Client: The target is a universal stress protein from Halobacteria, possibly just one domain of it: MSSLLDRVVIPVAGPEDAANTYESFRPRVVDPDGTVDTDVEIYVVYVVKKAGGAPDKASVVQREEHAEDAFERFEMLAGEDGLEIESEIRYGTDVADAILEYADELDASAIAFTSRGTGTWLNLITGGVRSSLLLNADRPIVVLPTDMEE

The starting minibinder is: GLLLEIIFGKKGKVTLEEAKEVAEEYKDDIDKLLDNPGLNIPPENRKIYPYPLPDDKYIIVVEVYKVQ

Backbone model:
């Protein structure tokens, strides 16, 4: 039996990103006839980045609301397929580190995210959260291309 | 077009032969990820290679492509 997707951490950055990520992910766990792989545990994470200075409380509340909107969108779509998910807000000064710490706490089998557009993982190396995850993860990374055309 | 990339982190140098061995260990996992009933992907559409990173680290990349 496959162990790569036993426990998957899926970072999301907002409701639209959550929807796009789920649509890229679902073909891996849902058959065309609607049959669902119940051996997969799905953990969705949103990181609220803390600035180096004193935090603006209103900005944090706005980001937490954004996170909850993202979780609702992901849960709604996954629920339509019969998938249950767990969701959690994480906080940190470095978004990739927060994701990696969460995955480590869960003993996740993989971290999965989209490439955000066309291309390979190489387009992600130039910086940002996704490049940091690729360079620093100690577990498999699954990059889900935003499928263009067939 | 590209369907999926799977990346495995490794410490120390990784040869092409070693990268293929790791991909073979995960073959059933990779096949399940890609073997959706409508997506029958032949093995030749899988590209496996090591890639060097800073700090004496390598990754193993498995790229899978759909063919028209």
């Amino acid at each position: 039996m496959s162990s790569l997707l036993d426990r998957v951490v899926i970072p999301v950055a907002g409701p639209e990103d959550a929807a796009n990520t789920y649509e890229s992910f679902r073909p891996r766990v849902v058959d065309p006839d609607g049959t669902v792989d119940t051996d997969v545990e799905i953990y969705v994470v949103y990181v609220v980045k803390k600035a180096g200075g004193a935090p603006d409380k209103a900005s944090v509340v706005q980001r937490e609301e954004h996170a909850e909107d993202a979780f609702e969108r992901f849960e709604m779509l996954a629920g339509e397929d019969g998938l249950e998910i767990e969701s959690e807000i994480r906080y940190g000064t470095d978004v990739a580190d927060a994701i990696l710490e969460y995955a480590d706490e869960l003993d996740a089998s993989a971290i999965a995210f989209t490439s955000r557009g066309t291309g390979t993982w190489l387009n992600l190396i130039t910086g940002g959260v996704r490049s940091s995850l690729l360079l620093n993860a100690d577990r498999p990374i699954v990059v889900l291309p935003t499928d263009m055309e067939e | 077009g590209l369907l999926l990339e799977i990346i495995f982190g490794k410490k120390g140098k990784v040869t092409l032969e070693e990268a293929k061995e790791v991909a073979e260990e995960y073959k059933d996992d990779i096949d399940k990820l890609l073997d959706n009933p409508g997506l029958n992907i032949p093995p030749e559409n899988r590209k496996i290679y090591p890639y060097p990173l800073p700090d004496d680290k390598y990754i193993i990349v498995v790229e899978v492509y759909k063919v028209q």

Consultant: All structures here are computed rather than measured, as is every verdict on whether binding rises, falls or holds.

Client: True or false: the Q68Y variant is predicted to bind less tightly than the starting design.

Consultant: False; predicted binding is roughly equal. Q68, the binder's last residue, hydrogen-bonds to the backbone of target E150, while tyrosine finds no lasting contact. That bond seems dispensable. The starting design remains the incumbent.

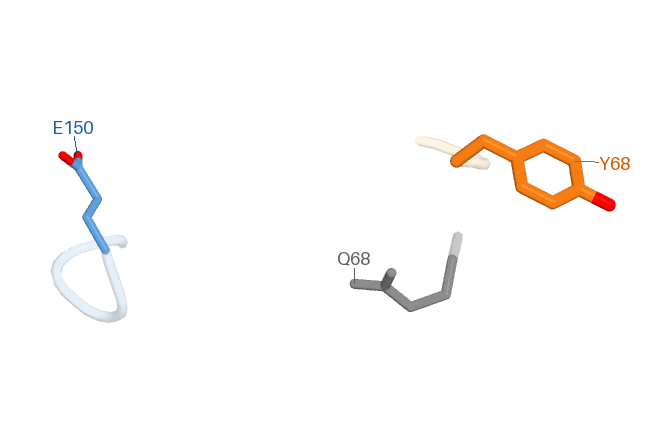
Q68Y near target E150, with the old side chain gray, the new one orange and target residues blue. The close-ups each come from a single predicted structure, whose polar contacts are dashed; the text goes by what most predictions agree on, which may be fewer bonds.

Client: If we swap in L4Q/I7V/F8Y/Y51I, does the binder hold on any differently?

Consultant: Yes, it is predicted to lose hold. In the binder's first strand, L4 rests on target V142, I7 on W121 and L134, and F8 on P140. Y51, in the second strand, meets target W121 and L122. Shrinking these side chains or making them more polar may weaken the hydrophobic packing, but the variant cannot be placed reliably, and no single substitution can be blamed.

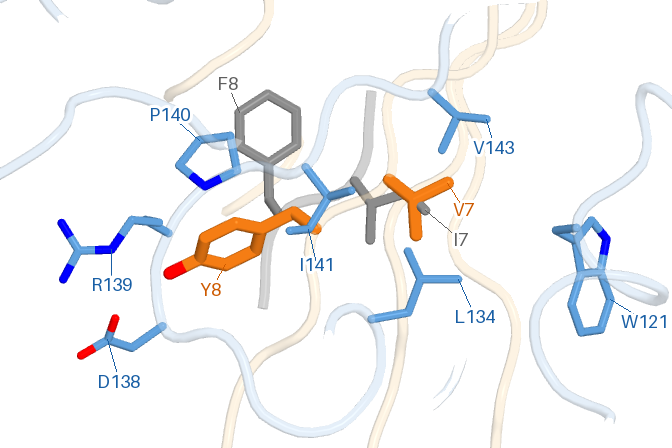
I7V and F8Y with target W121, L134, P140 and I141.

Client: Quick question: does E5N/I59T improve predicted binding?

Consultant: No, it is modelled to bind worse. Binder E5 lies against target T120 and W121, hydrogen-bonds to the W121 backbone and pairs backbones with V143. Binder I59, in the third strand, also touches W121. Smaller polar residues might cover that tryptophan poorly, though there is no trustworthy pose to confirm it.

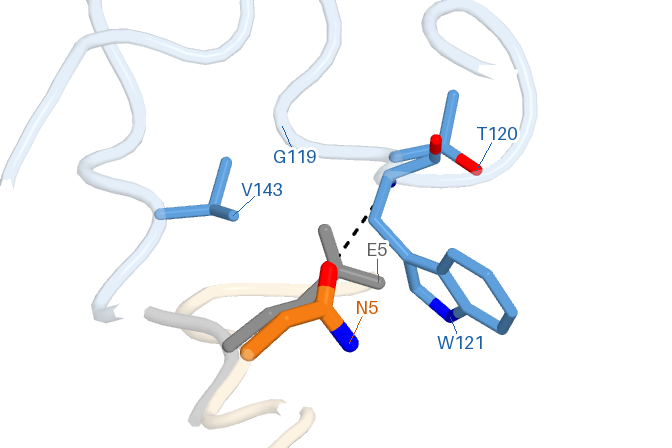
E5N with target T120, W121 and V143.

Client: Does E5R/D29S/L33F/K57R confer improved recognition of the target?

Consultant: Yes, predicted recognition improves, making this the incumbent. R5 keeps the contacts with target W121 and V143 and adds a salt bridge to E149, while binder L2 gains a backbone bond to that same glutamate. In the binder's helix, S29 touches target S3 where D29 touched L4, and F33 only grazes target L5 and R28, which leucine lay against. R57 rests on target L135 instead of bonding to its backbone. The charge reversal beside E149 is an appealing explanation, but the four substitutions share the credit.

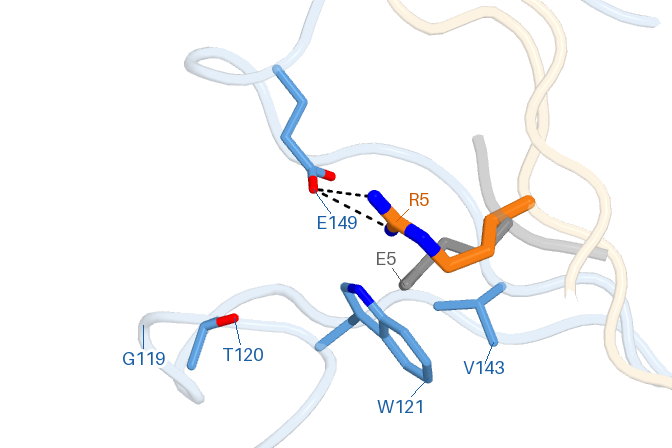
E5R with target W121, V143 and E149.

Client: True or false: E63N is predicted to bind less tightly than the incumbent.

Consultant: True, and by a large margin, so we keep E63. This third-strand residue only brushes target W121, and the variant has no reliable pose. So slight a contact does not explain the loss.

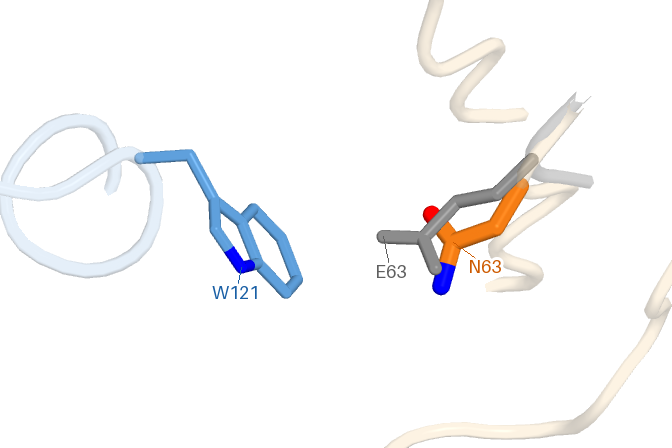
E63N beside target W121.

Client: With L3F/D55N swapped in, does the hold change?

Consultant: Yes, it is expected to hold on better, and both carry forward. Binder position 3 keeps its backbone bond to target R28, and the phenylalanine now also lies against that residue; aromatic rings often sit well on arginine. Loop position 55 has no stable contact either way. Elsewhere, binder Y26 gains a bond to the backbone of target D138, and binder D28 and K32 reach target M1. F3 is the likelier contributor, though it is not isolated.

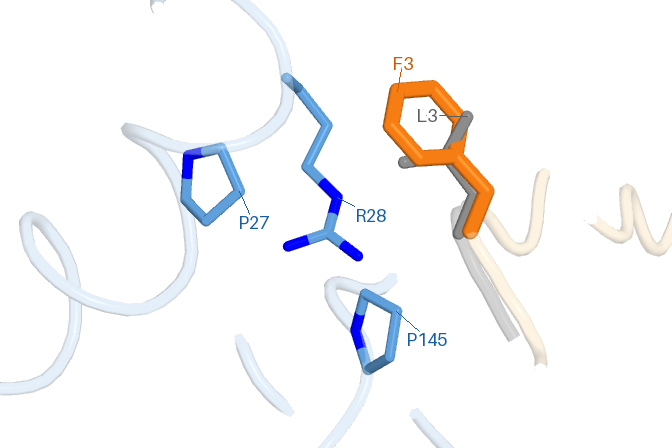
L3F with target P27, R28 and P145.

Client: Does V61L make the modelled binding any better?

Consultant: No, it is predicted to bind worse, so valine stays. Both residues touch target W121 from the third strand, and binder I7 even gains contact with target V143. The contacts leave this unexplained; perhaps the compact, branched valine suits the strand better.

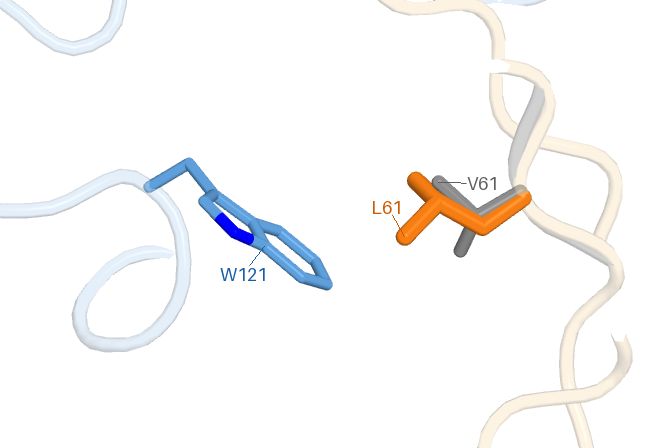
V61L beside target W121.

Client: Does L4M/K32R/G38I improve recognition?

Consultant: Yes, computed recognition improves, and this becomes the incumbent. Binder L4 has only glancing contacts by this stage, whereas M4 settles against target R28 and V142, plausibly because methionine is longer and more flexible. R32 keeps lysine's contacts with target M1 and S3, with its hydrogen bond moving from the M1 backbone to that of S2. Binder I38 just grazes target D31, where glycine made no contact. Their separate effects are unknown.

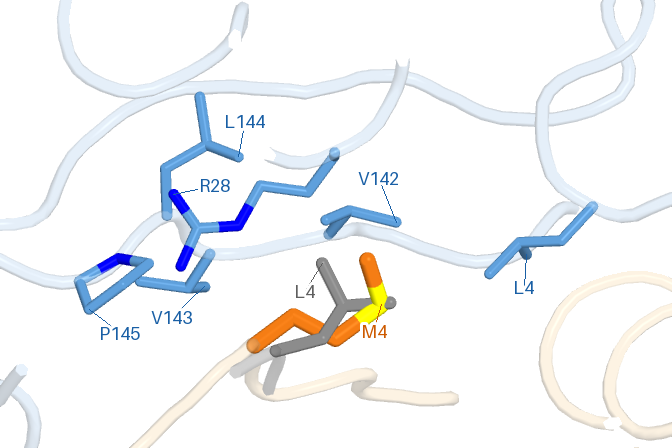
L4M with target R28, V142 and P145.

Client: True or false: M4R/R5F/K10F/I38V is predicted to bind less tightly.

Consultant: True, far less tightly, and with no dependable pose. Binder R4 would put a positive charge where methionine meets target R28 and V142, and F5 cannot form the salt bridge to E149. Either could be costly. In the binder's loops, K10 only skims target L135 and A137, and I38 skims D31, so those substitutions are harder to judge.

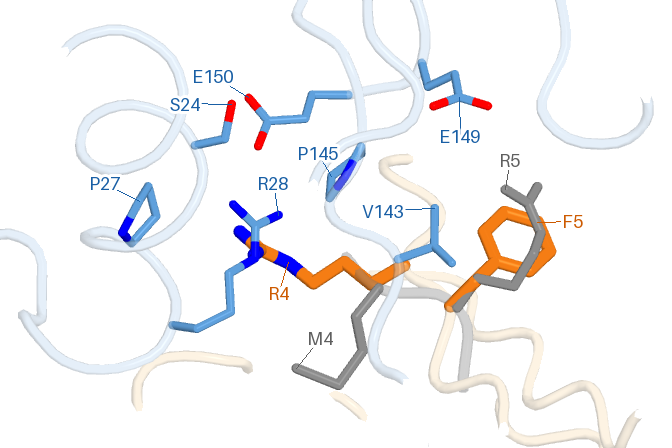
M4R and R5F, with the variant laid onto the earlier design's pose, near target R28, V143 and E149.

Client: If we swap in I6V/Y26F/S29N/R32G, does it hold on differently?

Consultant: Yes, its predicted hold weakens. Binder V6 keeps target L4 and adds V142, but the helix gives up a good deal. F26 still touches target P140, yet lacks the hydroxyl for bonding to the D138 backbone. N29 loses serine's contact with target S3 and its bonds to L4, and G32 loses arginine's contacts with target M1, S2 and S3. These helix losses probably outweigh the added packing.

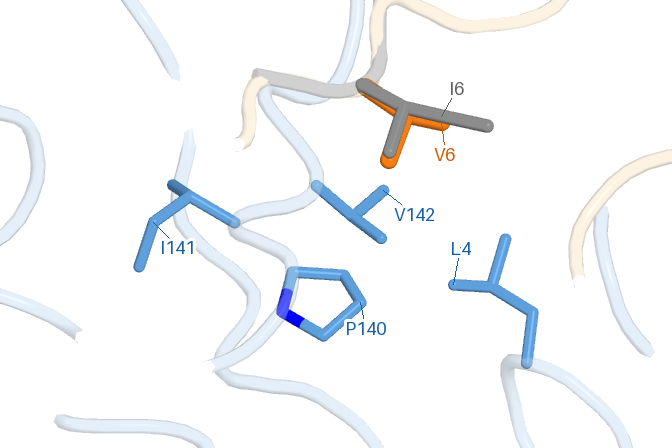
I6V with target L4, P140 and V142.

Client: Quick one: does R5N raise predicted binding?

Consultant: No, predicted binding falls. Asparagine retains the contact with target W121 and the backbone pairing with V143, but the salt bridge to E149 disappears, as does binder L2's hold on that residue. New contacts elsewhere do not compensate. As a lone substitution, this supports the idea that arginine's length and charge secure the target's acidic tail.

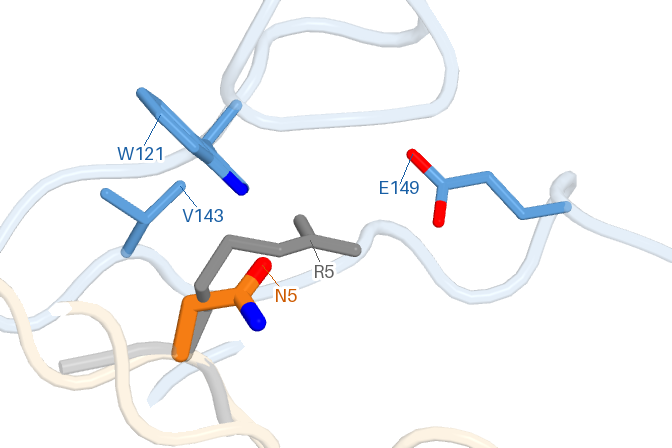
R5N with target W121, V143 and E149.

Client: Does S29D confer improved recognition?

Consultant: No, predicted recognition worsens sharply. Binder S29 touches target S3 and bonds to the L4 backbone, while aspartate makes no lasting contact. Binder Y26 and F33 also lose their bonds to target D138 and S3. A small, uncharged side chain seems to let the helix sit close to the target's N-terminus.

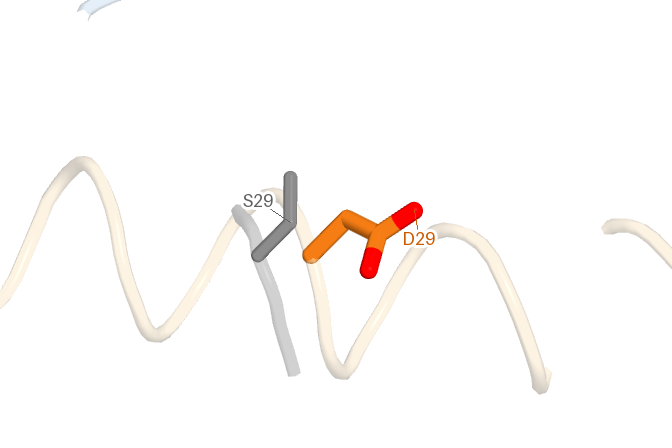
S29D, with the old binder laid onto the new pose and no target residue near enough to draw.

Client: True or false: R5Y/S29L/D35N is modelled to bind less tightly than the incumbent.

Consultant: True, predicted binding drops. Binder Y5 rests on target T120, W121 and V143 and bonds to the G119 backbone, but both it and binder L2 are out of touch with E149. L29 contacts target S3 and L4 without serine's hydrogen bonds, and binder position 35 touches nothing consistently either way. Extra packing apparently cannot replace the lost polar contacts.

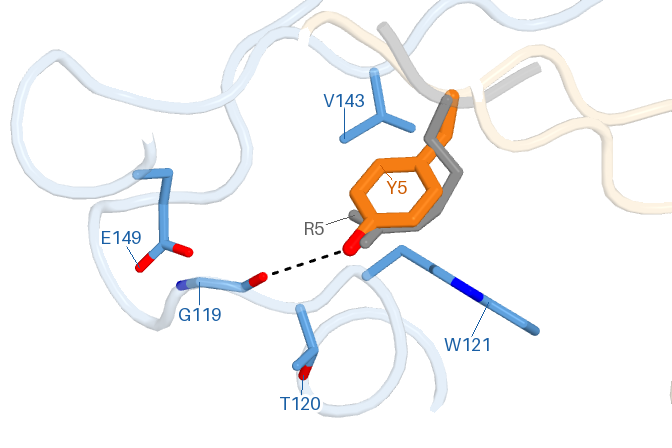
R5Y with target G119, T120, W121, V143 and E149.

Client: And if we swap in R5L/I30E, is the hold any different?

Consultant: Yes, it is predicted to be far weaker, and the pose shifts. Binder L5 touches target W121 and V143, but the links to E149 go again, along with binder Y26's bond to D138. E30 loses isoleucine's light touch on target L4, and its charge may disturb the binder's helix. Either substitution could drive the loss.

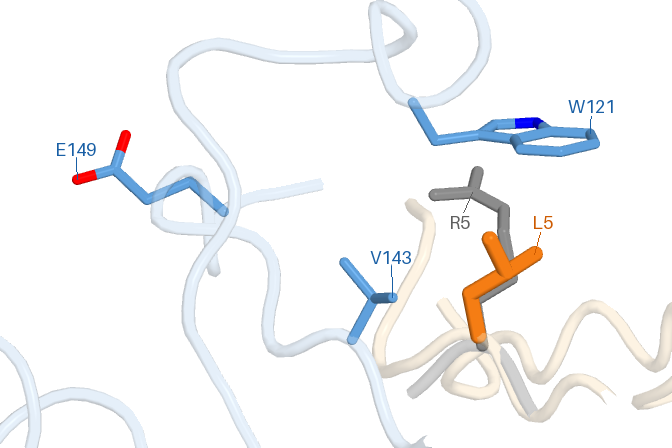
R5L with target W121, V143 and E149.

Client: Does R32D/I59V/V62I make the binder bind better?

Consultant: No, it is expected to bind worse. Binder D32 hydrogen-bonds to target S3 but lacks arginine's packing on M1 and S3 and its bond to S2. V59 skims target L134, where isoleucine also skimmed L135, and binder position 62 stays off the interface. The shorter reach at 32 is a plausible cause, though not isolated.

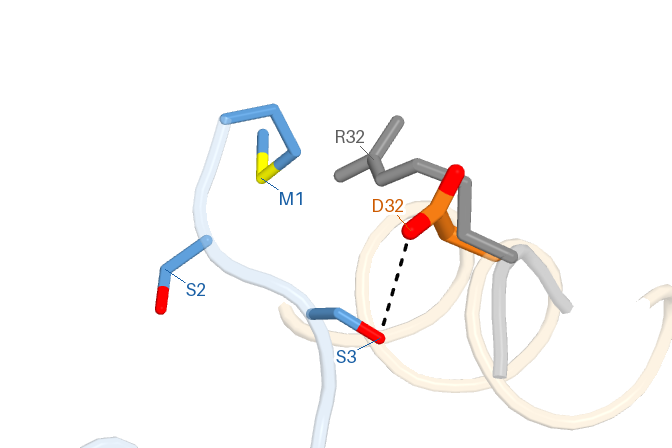
R32D with target M1, S2 and S3.

Client: Does F3G/R32Q improve recognition of the target?

Consultant: No, computed recognition is much worse. Binder G3 keeps the backbone bond to target R28 but has no side chain to lay against it, and binder M4 loses R28 too. Q32 retains only target M1, while binder S29 and F33 lose backbone bonds to target L4 and S3. Both strand and helix appear to loosen.

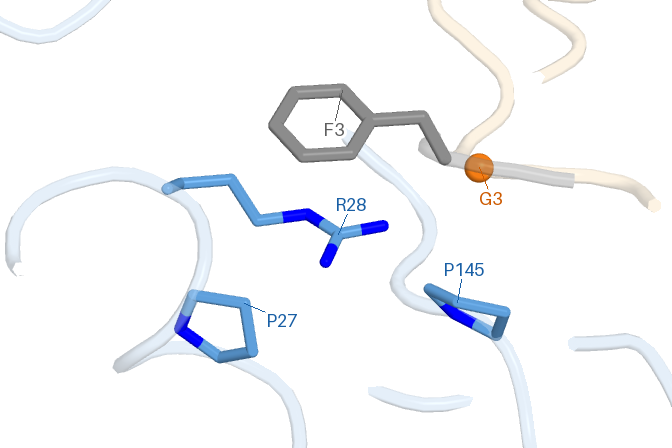
F3G with target P27, R28 and P145.

Client: True or false: K10E/Y26S/Y49F is predicted to bind less tightly.

Consultant: True, much less. Binder S26 has neither tyrosine's bond to target D138 nor its packing on P140, and the helix again loses backbone bonds to target S3 and L4. E10 only grazes target A137, and F49 gives up a faint contact with target W121. Losing Y26 is the most visible damage, although the other two may contribute.

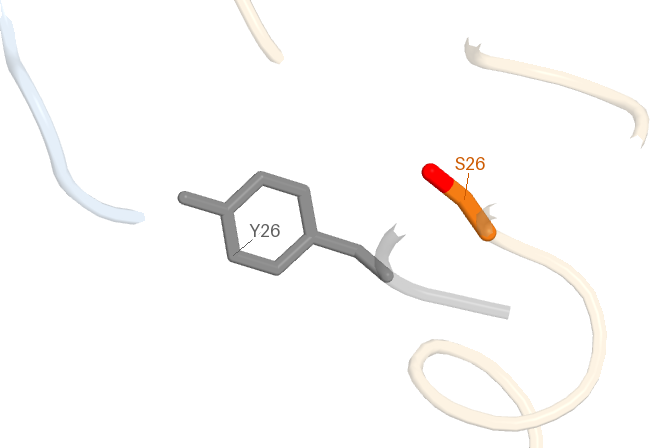
Y26S, with the old binder laid onto the new pose and no target residue near enough to draw.

Client: If we swap in I48T, does the binder hold on any differently?

Consultant: Yes, it is predicted to hold on better, so T48 is kept. Neither residue at this second-strand position has a stable target contact. Elsewhere, binder F3 gains target P27, binder N36 bonds to target D37, and binder I38 reaches target T35. The effect is presumably indirect, and the contacts do not reveal how it arises.

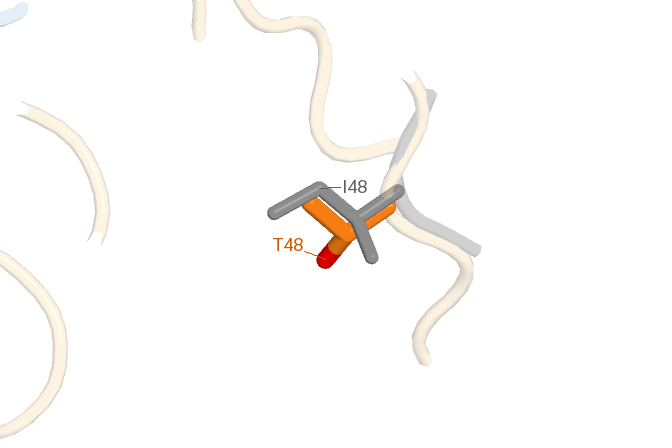
I48T, with no target residue near enough to draw.

Client: Which design is best overall?

Consultant: That one, carrying L3F/L4M/E5R/D29S/K32R/L33F/G38I/I48T/D55N/K57R. It is predicted to bind far better than the start, with a confidently modelled interface: GLFMRIIFGKKGKVTLEEAKEVAEEYKDSIDRFLDNPILNIPPENRKTYPYPLPNDRYIIVVEVYKVQ

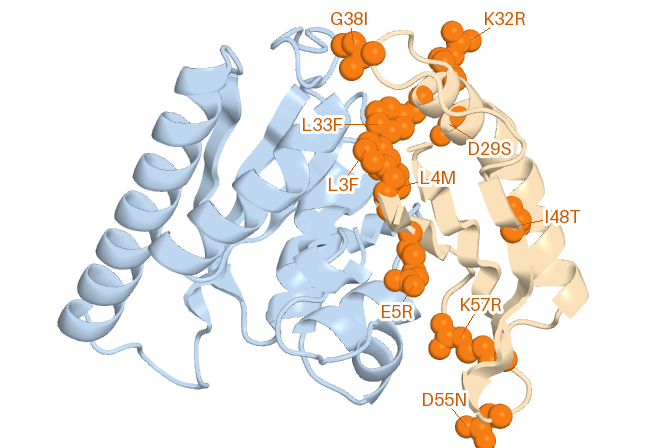
The whole final complex, with the target pale blue, the binder pale orange and side chains that differ from the start as orange spheres.

Client: So what does this target want from a binder?

Consultant: The predictions favor a first strand that pairs with the target's backbone at I141 and V143. Along it, they favor an aromatic at binder position 3 against target P27 and R28, methionine at 4 against R28 and V142, and hydrophobic residues at 7 and 8 over W121, L134 and P140. At 5 they favor arginine, which both touches target W121 and reaches E149.

On the binder's helix, they favor tyrosine at 26 for target D138 and P140, a small serine at 29 beside target L4, and a long arginine at 32 along the target's N-terminus. Several of these preferences rest on grouped substitutions; R5 and S29 have the most direct support.

Avoid trading the salt bridge at 5 for more packing, putting aspartate at 29, or shortening 3, 26 or 32. Keep binder V61 and E63 near target W121, and prefer threonine to isoleucine at 48, even though the contacts do not explain those three preferences.